# Nanobody mutations at a helix and strand of a universal stress protein

The surface this nanobody covered was a helix lying beside a β-strand, with acidic side chains along one stretch of the helix and hydrophobic ones farther on. The target was a nucleotide-binding universal stress protein of the UspA family, from Actinomycetes. All structures and binding effects described here were computed, and none was measured.

Target sequence: MPAGPFHRILVGWDASPAAHTALVTALSLADGQGTVIARAVLTPPEHAETRGEQRRDMEAQRDWLEDQFTRSVHTAPTRGAHVRLEWGEHTDVPDDLRTCATDHGCDLVVVGRHGEDSRLRIAGLGPVARAMVQDTDLPVLLVSATATR

Starting nanobody, numbered sequentially rather than by an antibody scheme: DVQLVESGGGLVQPGGSLRLSCAASGFSSNIRLSGWFRQAPGKEREFIGAIIRRSGITYYADSEQGRFTISRDNSKNTLYLQMNSLRPEDTAVYYCAKSNIVPLPIILPNEVDYWGQGTLVTVSS

Predicted starting complex, target first:
């Protein structure tokens, strides 16, 4: 397979079907020595009653995101690209993703959309996808769950 | 504060076996995987293999060819490396490693968050 055009690609990772597509797409676009960074942003529970409850919820999120990431990478060809899962803890998901992309020197951001219906696609970009398109200085590629071939 | 201490290194003849241990003290919920590296004299640190915290899935550098096995005992907070069919080229300092991220298909040294001090393995006839 020919190497892709990008050297360092950020993928917004929430383990949704669109995020799985985004990860596979990023792996196909990475050059032979490229790196794909799946960034999972953990949000504190809005109404956690104790630090213990907050900690347990955050750990469950990490476990879920890791399990889904491992499954997705297992089924995808690597094509020599290095891929890794990282976590952020932030209430502002797009800001965490933009900061991560800048800190790693990324040259592409790939995120999923919400909404599978064509009517919903016109009206219904998810909040993260909308914010990334509006405020990110890097190229942003939006993918849907049905874009994978 | 997480600290890692390797043990079990020593002198072994070619064809022999050796089990390394890595005892961890301290705790961090951020640690997502544990693994082993080695460094032969004059060489860079080389990834051997790792175990993913949640799934328990192990993966290894292609060069190991099934001779090495990683296991763990969570009750003792201890990571193991079983090395079989040892060769002189396996002579190296072996390092325990832990990381807050999950890299694939290998772990690069700059992705390791905690290193042990290392244990020397010498394979010589």
């Amino acid at each position: 397979m020919p190497a892709g055009p990008f050297h360092r690609i950020l993928v917004g990772w929430d383990a949704s079907p669109a995020a799985h597509t985004a990860l596979v797409t990023a792996l196909s676009l990475a050059d032979g020595q490229g790196t794909v960074i799946a960034r999972a942003v953990l949000t504190p529970p809005e109404h956690a009653e104790t630090r213990g409850e907050q900690r347990r919820d955050m750990e469950a999120q990490r476990d879920w995101l890791e399990d889904q990431f491992t499954r997705s990478v297992h089924t995808a060809p690597t094509r020599g690209a290095h891929v890794r899962l990282e976590w952020g803890e932030h209430t502002d998901v797009p800001d965490d993703l933009r900061t991560c992309a800048t800190d790693h020197g990324c040259d592409l951001v790939v995120v999923g959309r919400h909404g599978e219906d064509s009517r919903l696609r016109i009206a219904g970009l998810g909040p993260v996808a909308r914010a990334m398109v509006q405020d990110t200085d890097l190229p942003v590629l939006l993918v849907s769950a049905t874009a994978t071939r | 504060d997480v600290q890692l201490v390797e043990s079990g290194g020593g002198l072994v003849q070619p064809g022999g076996s050796l089990r390394l241990s890595c005892a961890a003290s301290g705790f961090s919920s951020n640690i997502r995987l544990s693994g082993w590296f080695r460094q032969a004299p004059g060489k860079e640190r080389e990834f051997i293999g790792a175990i993913i915290r949640r799934s328990g899935i192990t993966y290894y550098a292609d060069s190991e060819q099934g001779r090495f096995t990683i296991s763990r005992d969570n009750s003792k907070n201890t990571l193991y490396l079983q090395m079989n069919s040892l060769r002189p080229e396996d002579t190296a300092v072996y390092y325990c490693a832990k990381s807050n991220i999950v890299p694939l298909p290998i772990i690069l040294p700059n992705e390791v968050d905690y290193w042990g001090q290392g244990t020397l393995v010498t394979v010589s006839s």

In the starting model, the binder's CDR3 paired with the strand, V102 and L104 making backbone hydrogen bonds to target L85 and V83. Binder R32 in CDR1 formed salt bridges with target D63 and E66, and binder E111 formed one with target R84. This design was the first baseline, the running best against which a trial was judged.

## Trial 1: N100->D/I101->M/E111->K

This triple mutation was predicted to weaken binding severely and was dropped. Binder N100 had grazed target W87, I101 had rested on target R84 and E86, and E111 had engaged target H82 and R84. The variant could not be placed reliably. A lysine facing target R84 would turn attraction into repulsion, a plausible cause that was not isolated.

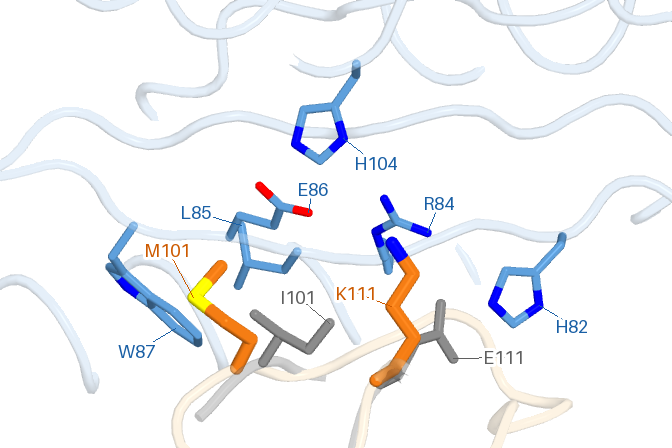
Binder I101->M/E111->K overlaid on the earlier pose, with old side chains gray, new ones orange, and target residues including H82, R84 and E86 blue. In every panel, a dashed line is a polar contact in that particular model; the discussion ignores those that don't recur across predictions.

## Trial 2: R53->Y/S55->R/L104->I

These mutations outperformed the start in silico and were carried forward. Binder S55 had lacked a steady partner, whereas arginine reached target D67 in a salt bridge, despite the nearby positive charge of target R71. Binder I104 kept the leucine's contacts and added packing against target V83. Position 53 stayed unengaged, and binder I101 lost its packing on target R84. The new charge pair may explain the gain.

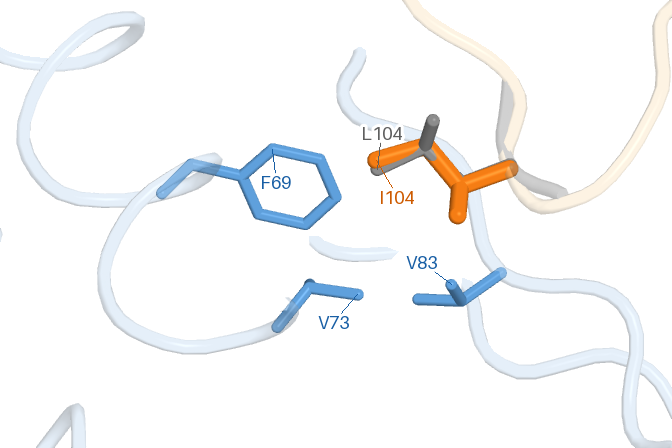
Binder L104->I beside target F69, V73 and V83.

## Trial 3: N30->Y/R32->V/N100->Y

Predicted binding fell sharply with this set, and the baseline stood. Binder N30 had hydrogen-bonded to target R62, R32 had bridged target D63 and E66 while lying against W87, and N100 had brushed that same tryptophan. No dependable pose emerged. Valine has neither arginine's reach nor its charge, although the two bulky tyrosines could also have interfered.

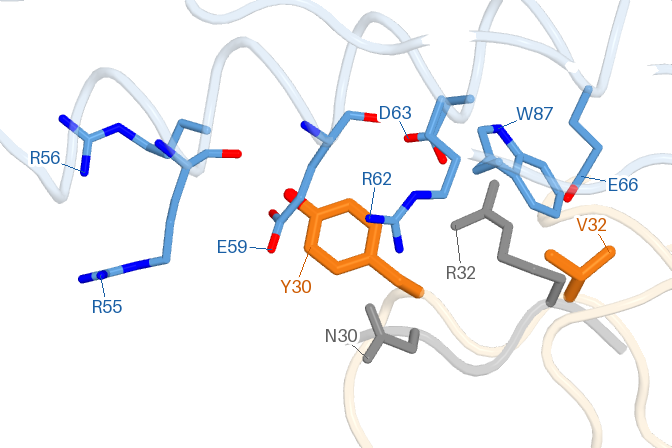
Binder R32->V/N30->Y laid onto the earlier pose near target R62, D63, E66 and W87.

## Trial 4: I104->L/N110->D

This pair was predicted to strengthen binding and became the baseline. The restored binder L104 kept its contacts with target F69 and V73 and its backbone bond to V83, but gave up the packing on V83. Binder position 110 had no steady contact before or after, while R32 gained a salt bridge to target E59. The contacts did not reveal which mutation helped.

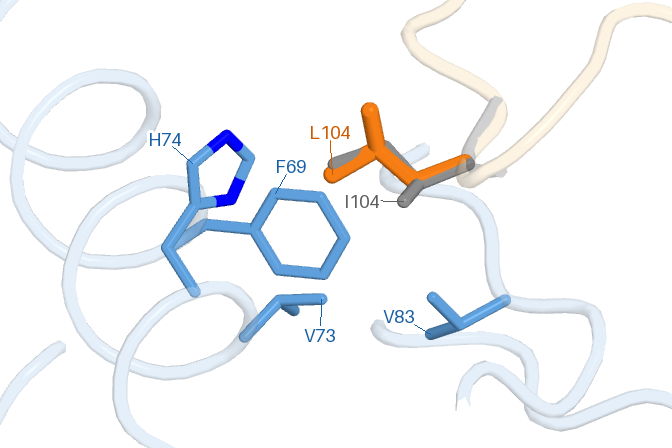
Binder I104->L among target F69, V73, H74 and V83.

## Trial 5: R55->T/S99->T/I106->P

The variant underperformed badly in silico and was set aside. Binder R55 had paired with target D67, S99 had lacked a steady partner, and I106 had only grazed target H82. With no trustworthy pose, the cause remained uncertain: threonine removed a charge, and proline may have restricted the CDR3 backbone near its pairing with the strand.

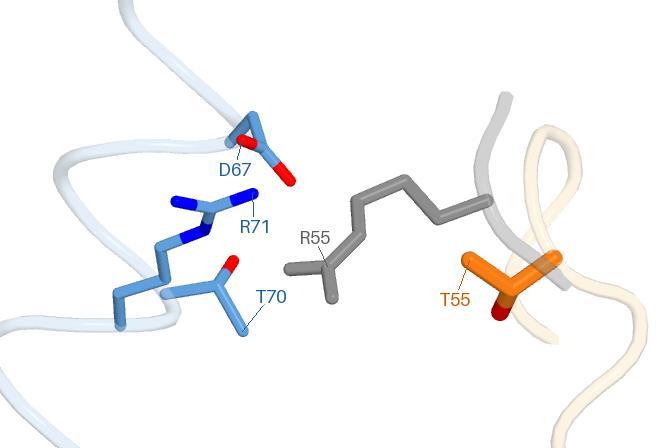
Binder R55->T near target D67, T70 and R71.

## Trial 6: P103->D/I106->Y

Together these were predicted to weaken binding greatly, so neither was kept. Both binder positions went from glancing contacts to packing and hydrogen bonding with target H82, and D103 also lay against target R84. Elsewhere, binder V102 gained target F69, but I101 lost target E86, L104 lost target F69, and E111 lost its hydrogen bond to target H82. The local gains apparently came at the expense of the loop's overall fit.

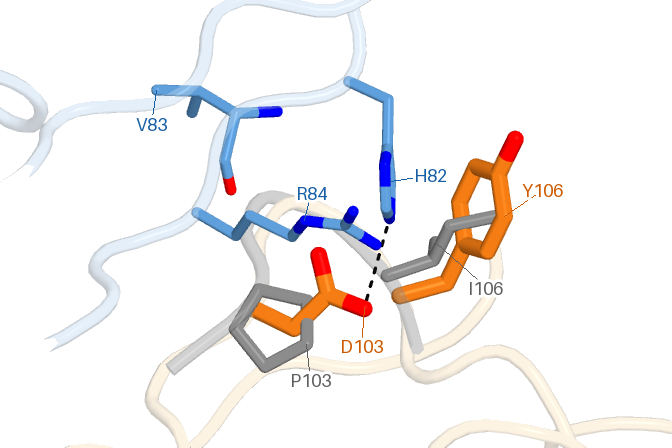
Binder P103->D/I106->Y alongside target H82, V83 and R84.

## Trial 7: R55->M/N100->D/L104->I

This combination underperformed in silico, leaving the baseline unchanged. Binder M55 rested on target T70 in place of the salt bridge to D67, and I104 lost touch with target F69. A backbone hydrogen bond from binder D100 to target W87 and new packing of binder V102 on target F69 evidently did not compensate.

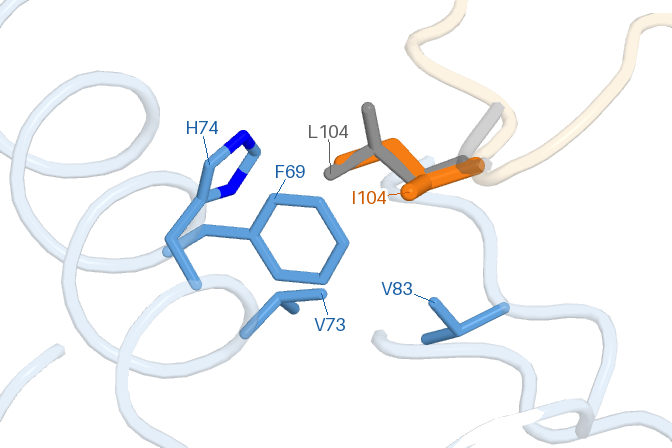
Binder L104->I with target F69, V73, H74 and V83.

## Trial 8: R32->E/R54->H/R55->Y

A large predicted loss of binding ruled this set out. The three binder arginines had together made salt bridges to target E59, D63, E66 and D67, and without them the model found no convincing placement. Stripping positive charge and presenting a glutamate to this acidic helix probably undid the electrostatic match.

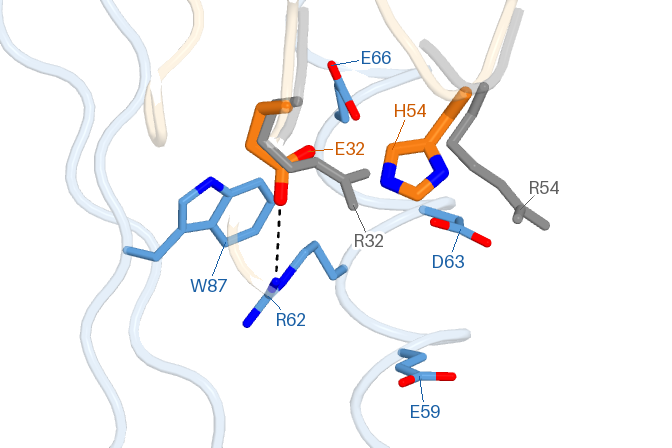
Binder R32->E/R54->H with target E59, R62, D63, E66 and W87.

## Trial 9: R32->A/R54->Q

These two mutations also fell far below the baseline in silico and were discarded. Both binder arginines had paired with target D63, and R32 had also reached target E59, E66 and W87. The variant had no reliable pose even though no negative charge was added, suggesting that losing the arginines was damaging in itself.

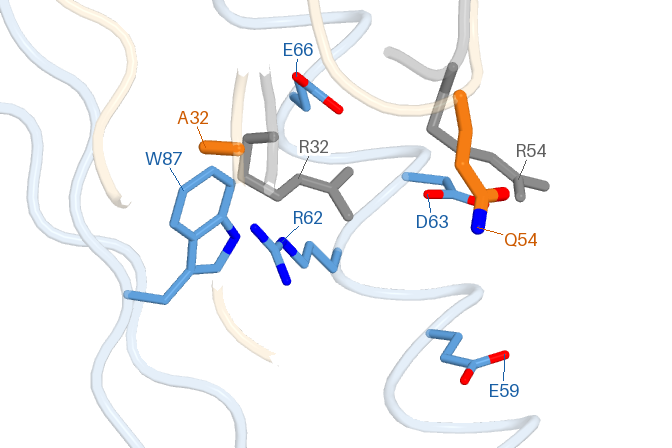
Binder R32->A/R54->Q near target E59, D63, E66 and W87.

## Trial 10: V102->I/P103->I/E111->Y

Binding was predicted to weaken markedly, and the baseline held. Binder V102 had sat against target E66 and W87 while bonding to the L85 backbone, P103 had skimmed the strand, and E111 had held target H82 and R84. The new complex was too uncertain to read. Crowding, a looser loop or the missing salt bridge could each have contributed.

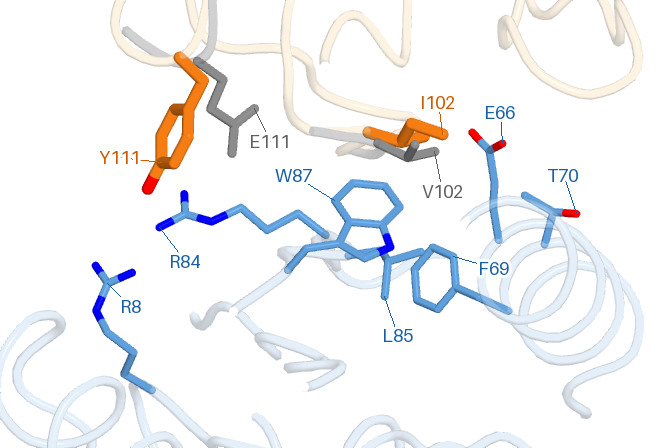
Binder V102->I/E111->Y superposed on the earlier pose, with target E66, F69, R84, L85 and W87.

## Trial 11: P105->L/I106->N

This pair underperformed by a wide margin in silico and was not retained. Binder P105 had only brushed target A81 and H82, and I106 only the histidine, yet the variant lacked a credible pose. Such light contacts did not explain the loss; these residues may instead have supported the shape of CDR3.

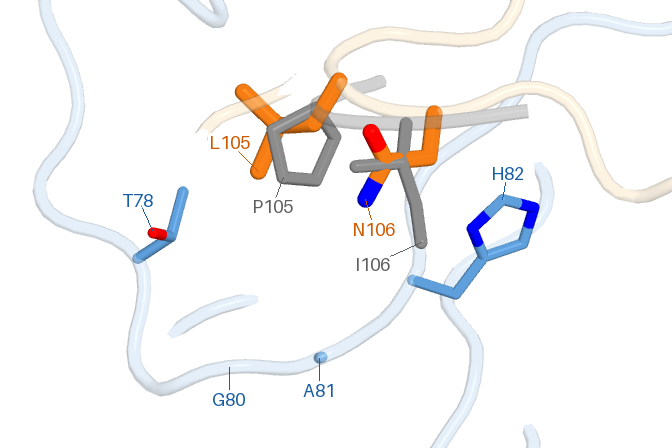
Binder P105->L/I106->N beside target T78, G80, A81 and H82.

## Trial 12: N30->S/R55->S/L104->V

These smaller side chains were predicted to weaken binding and were left behind. Binder V104 kept its backbone bond and packed against target V83, but no longer reached F69 or V73. Binder S55 lost the salt bridge to target D67, which binder R54 took over, while R32 lost target E59. Position 30 still grazed target R62. The lost hydrophobic packing seemed a likely contributor.

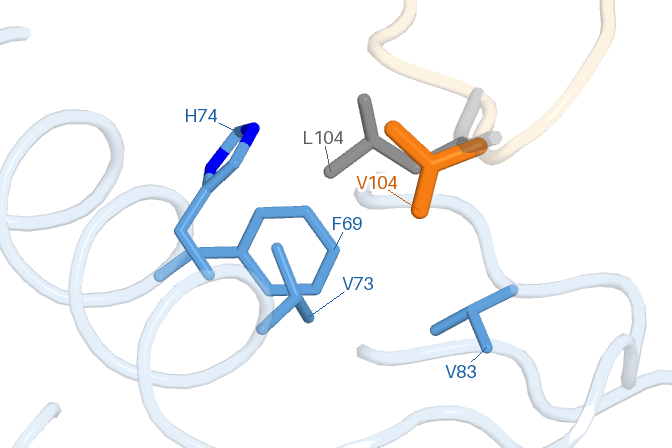
Binder L104->V amid target F69, V73, H74 and V83.

## Trial 13: N30->S/R55->T/S99->T

Predicted binding was essentially unchanged, so the baseline stayed. Binder S30 and T99 added no contacts, and T55 merely brushed target D67, but R54 again picked up that salt bridge. Binder R32 lost target E59, V102 replaced L104 against target F69, and L104 gained a backbone hydrogen bond to target H82. Because R55->T/S99->T was tolerated here, I106->P became the likeliest cause of the loss in trial 5.

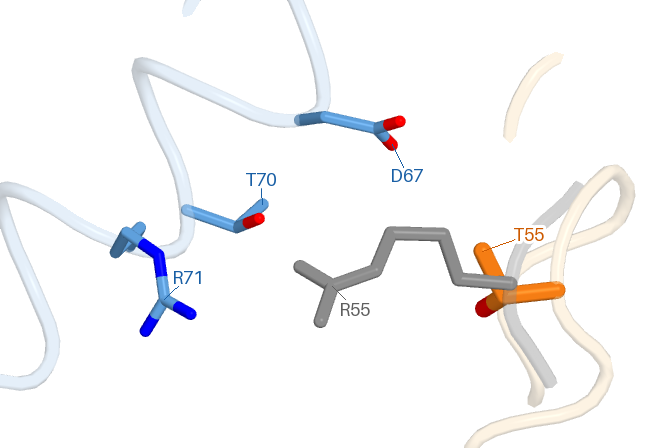
Binder R55->T facing target D67, T70 and R71.

## Trial 14: L33->R/Y53->R/S99->T

This variant outperformed the baseline in silico and replaced it. Binder L33 had made no steady contact, whereas R33 formed a salt bridge with target E66; positions 53 and 99 remained unengaged. Binder N100 gained a backbone hydrogen bond to target W87, and V102 settled against target F69 and L85. Binder R55 lost its bridge to target D67, and R32 lost both its bridge to target E59 and its unfavorable proximity to R62. The added arginine at the acidic helix plausibly helped, though it was never tested alone.

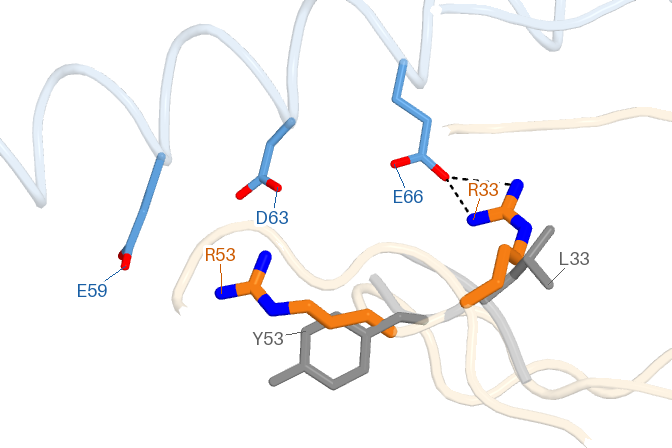
Binder L33->R/Y53->R with target E59, D63 and E66.

## Trial 15: R32->Y/R54->E/E111->W

The predicted weakening was severe, and these mutations were rejected. Binder R32 had bridged target D63 and E66, R54 target D67, and E111 target R84. No secure pose remained, consistent with removing charge pairs on both helix and strand.

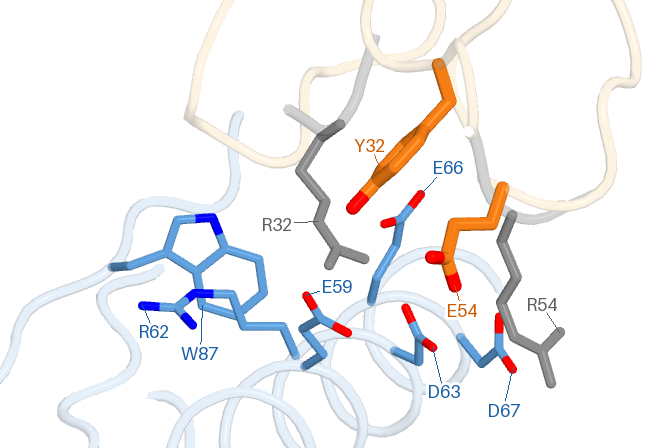
Binder R32->Y/R54->E overlaid on the earlier pose near target D63, E66, D67 and W87.

## The best design and what the predictions favored

The best design came from trial 14 and far outperformed the start in silico. Its net mutations were L33->R/S55->R/S99->T/N110->D.

Final sequence: DVQLVESGGGLVQPGGSLRLSCAASGFSSNIRRSGWFRQAPGKEREFIGAIIRRRGITYYADSEQGRFTISRDNSKNTLYLQMNSLRPEDTAVYYCAKTNIVPLPIILPDEVDYWGQGTLVTVSS

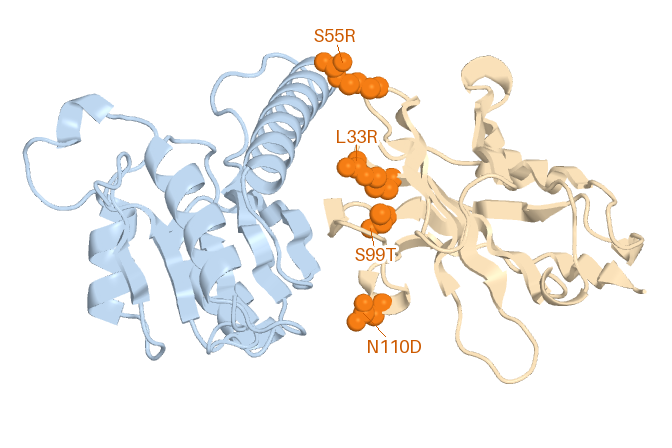
The final complex, with the target pale blue, the binder pale orange, and side chains that differ from the start as orange spheres.

The predictions favored long, positive side chains at binder positions 32, 33 and 54, facing target D63, E66 and D67; arginine at 55 appeared more replaceable. Along the strand they favored backbone pairing through binder V102 and L104, with leucine long enough to reach target F69 and V73. Hydrophobic binder I101 and L108 covered the strand's side chains, and acidic E111 met target H82 and R84.

Every variant that replaced binder R32 or E111 was predicted to bind far more weakly, as was every one that altered P103, P105 or I106, though always alongside other mutations. The models thus argued against placing acids opposite the helix, shortening binder position 104, or disturbing the proline-rich stretch of CDR3 merely because it made little contact.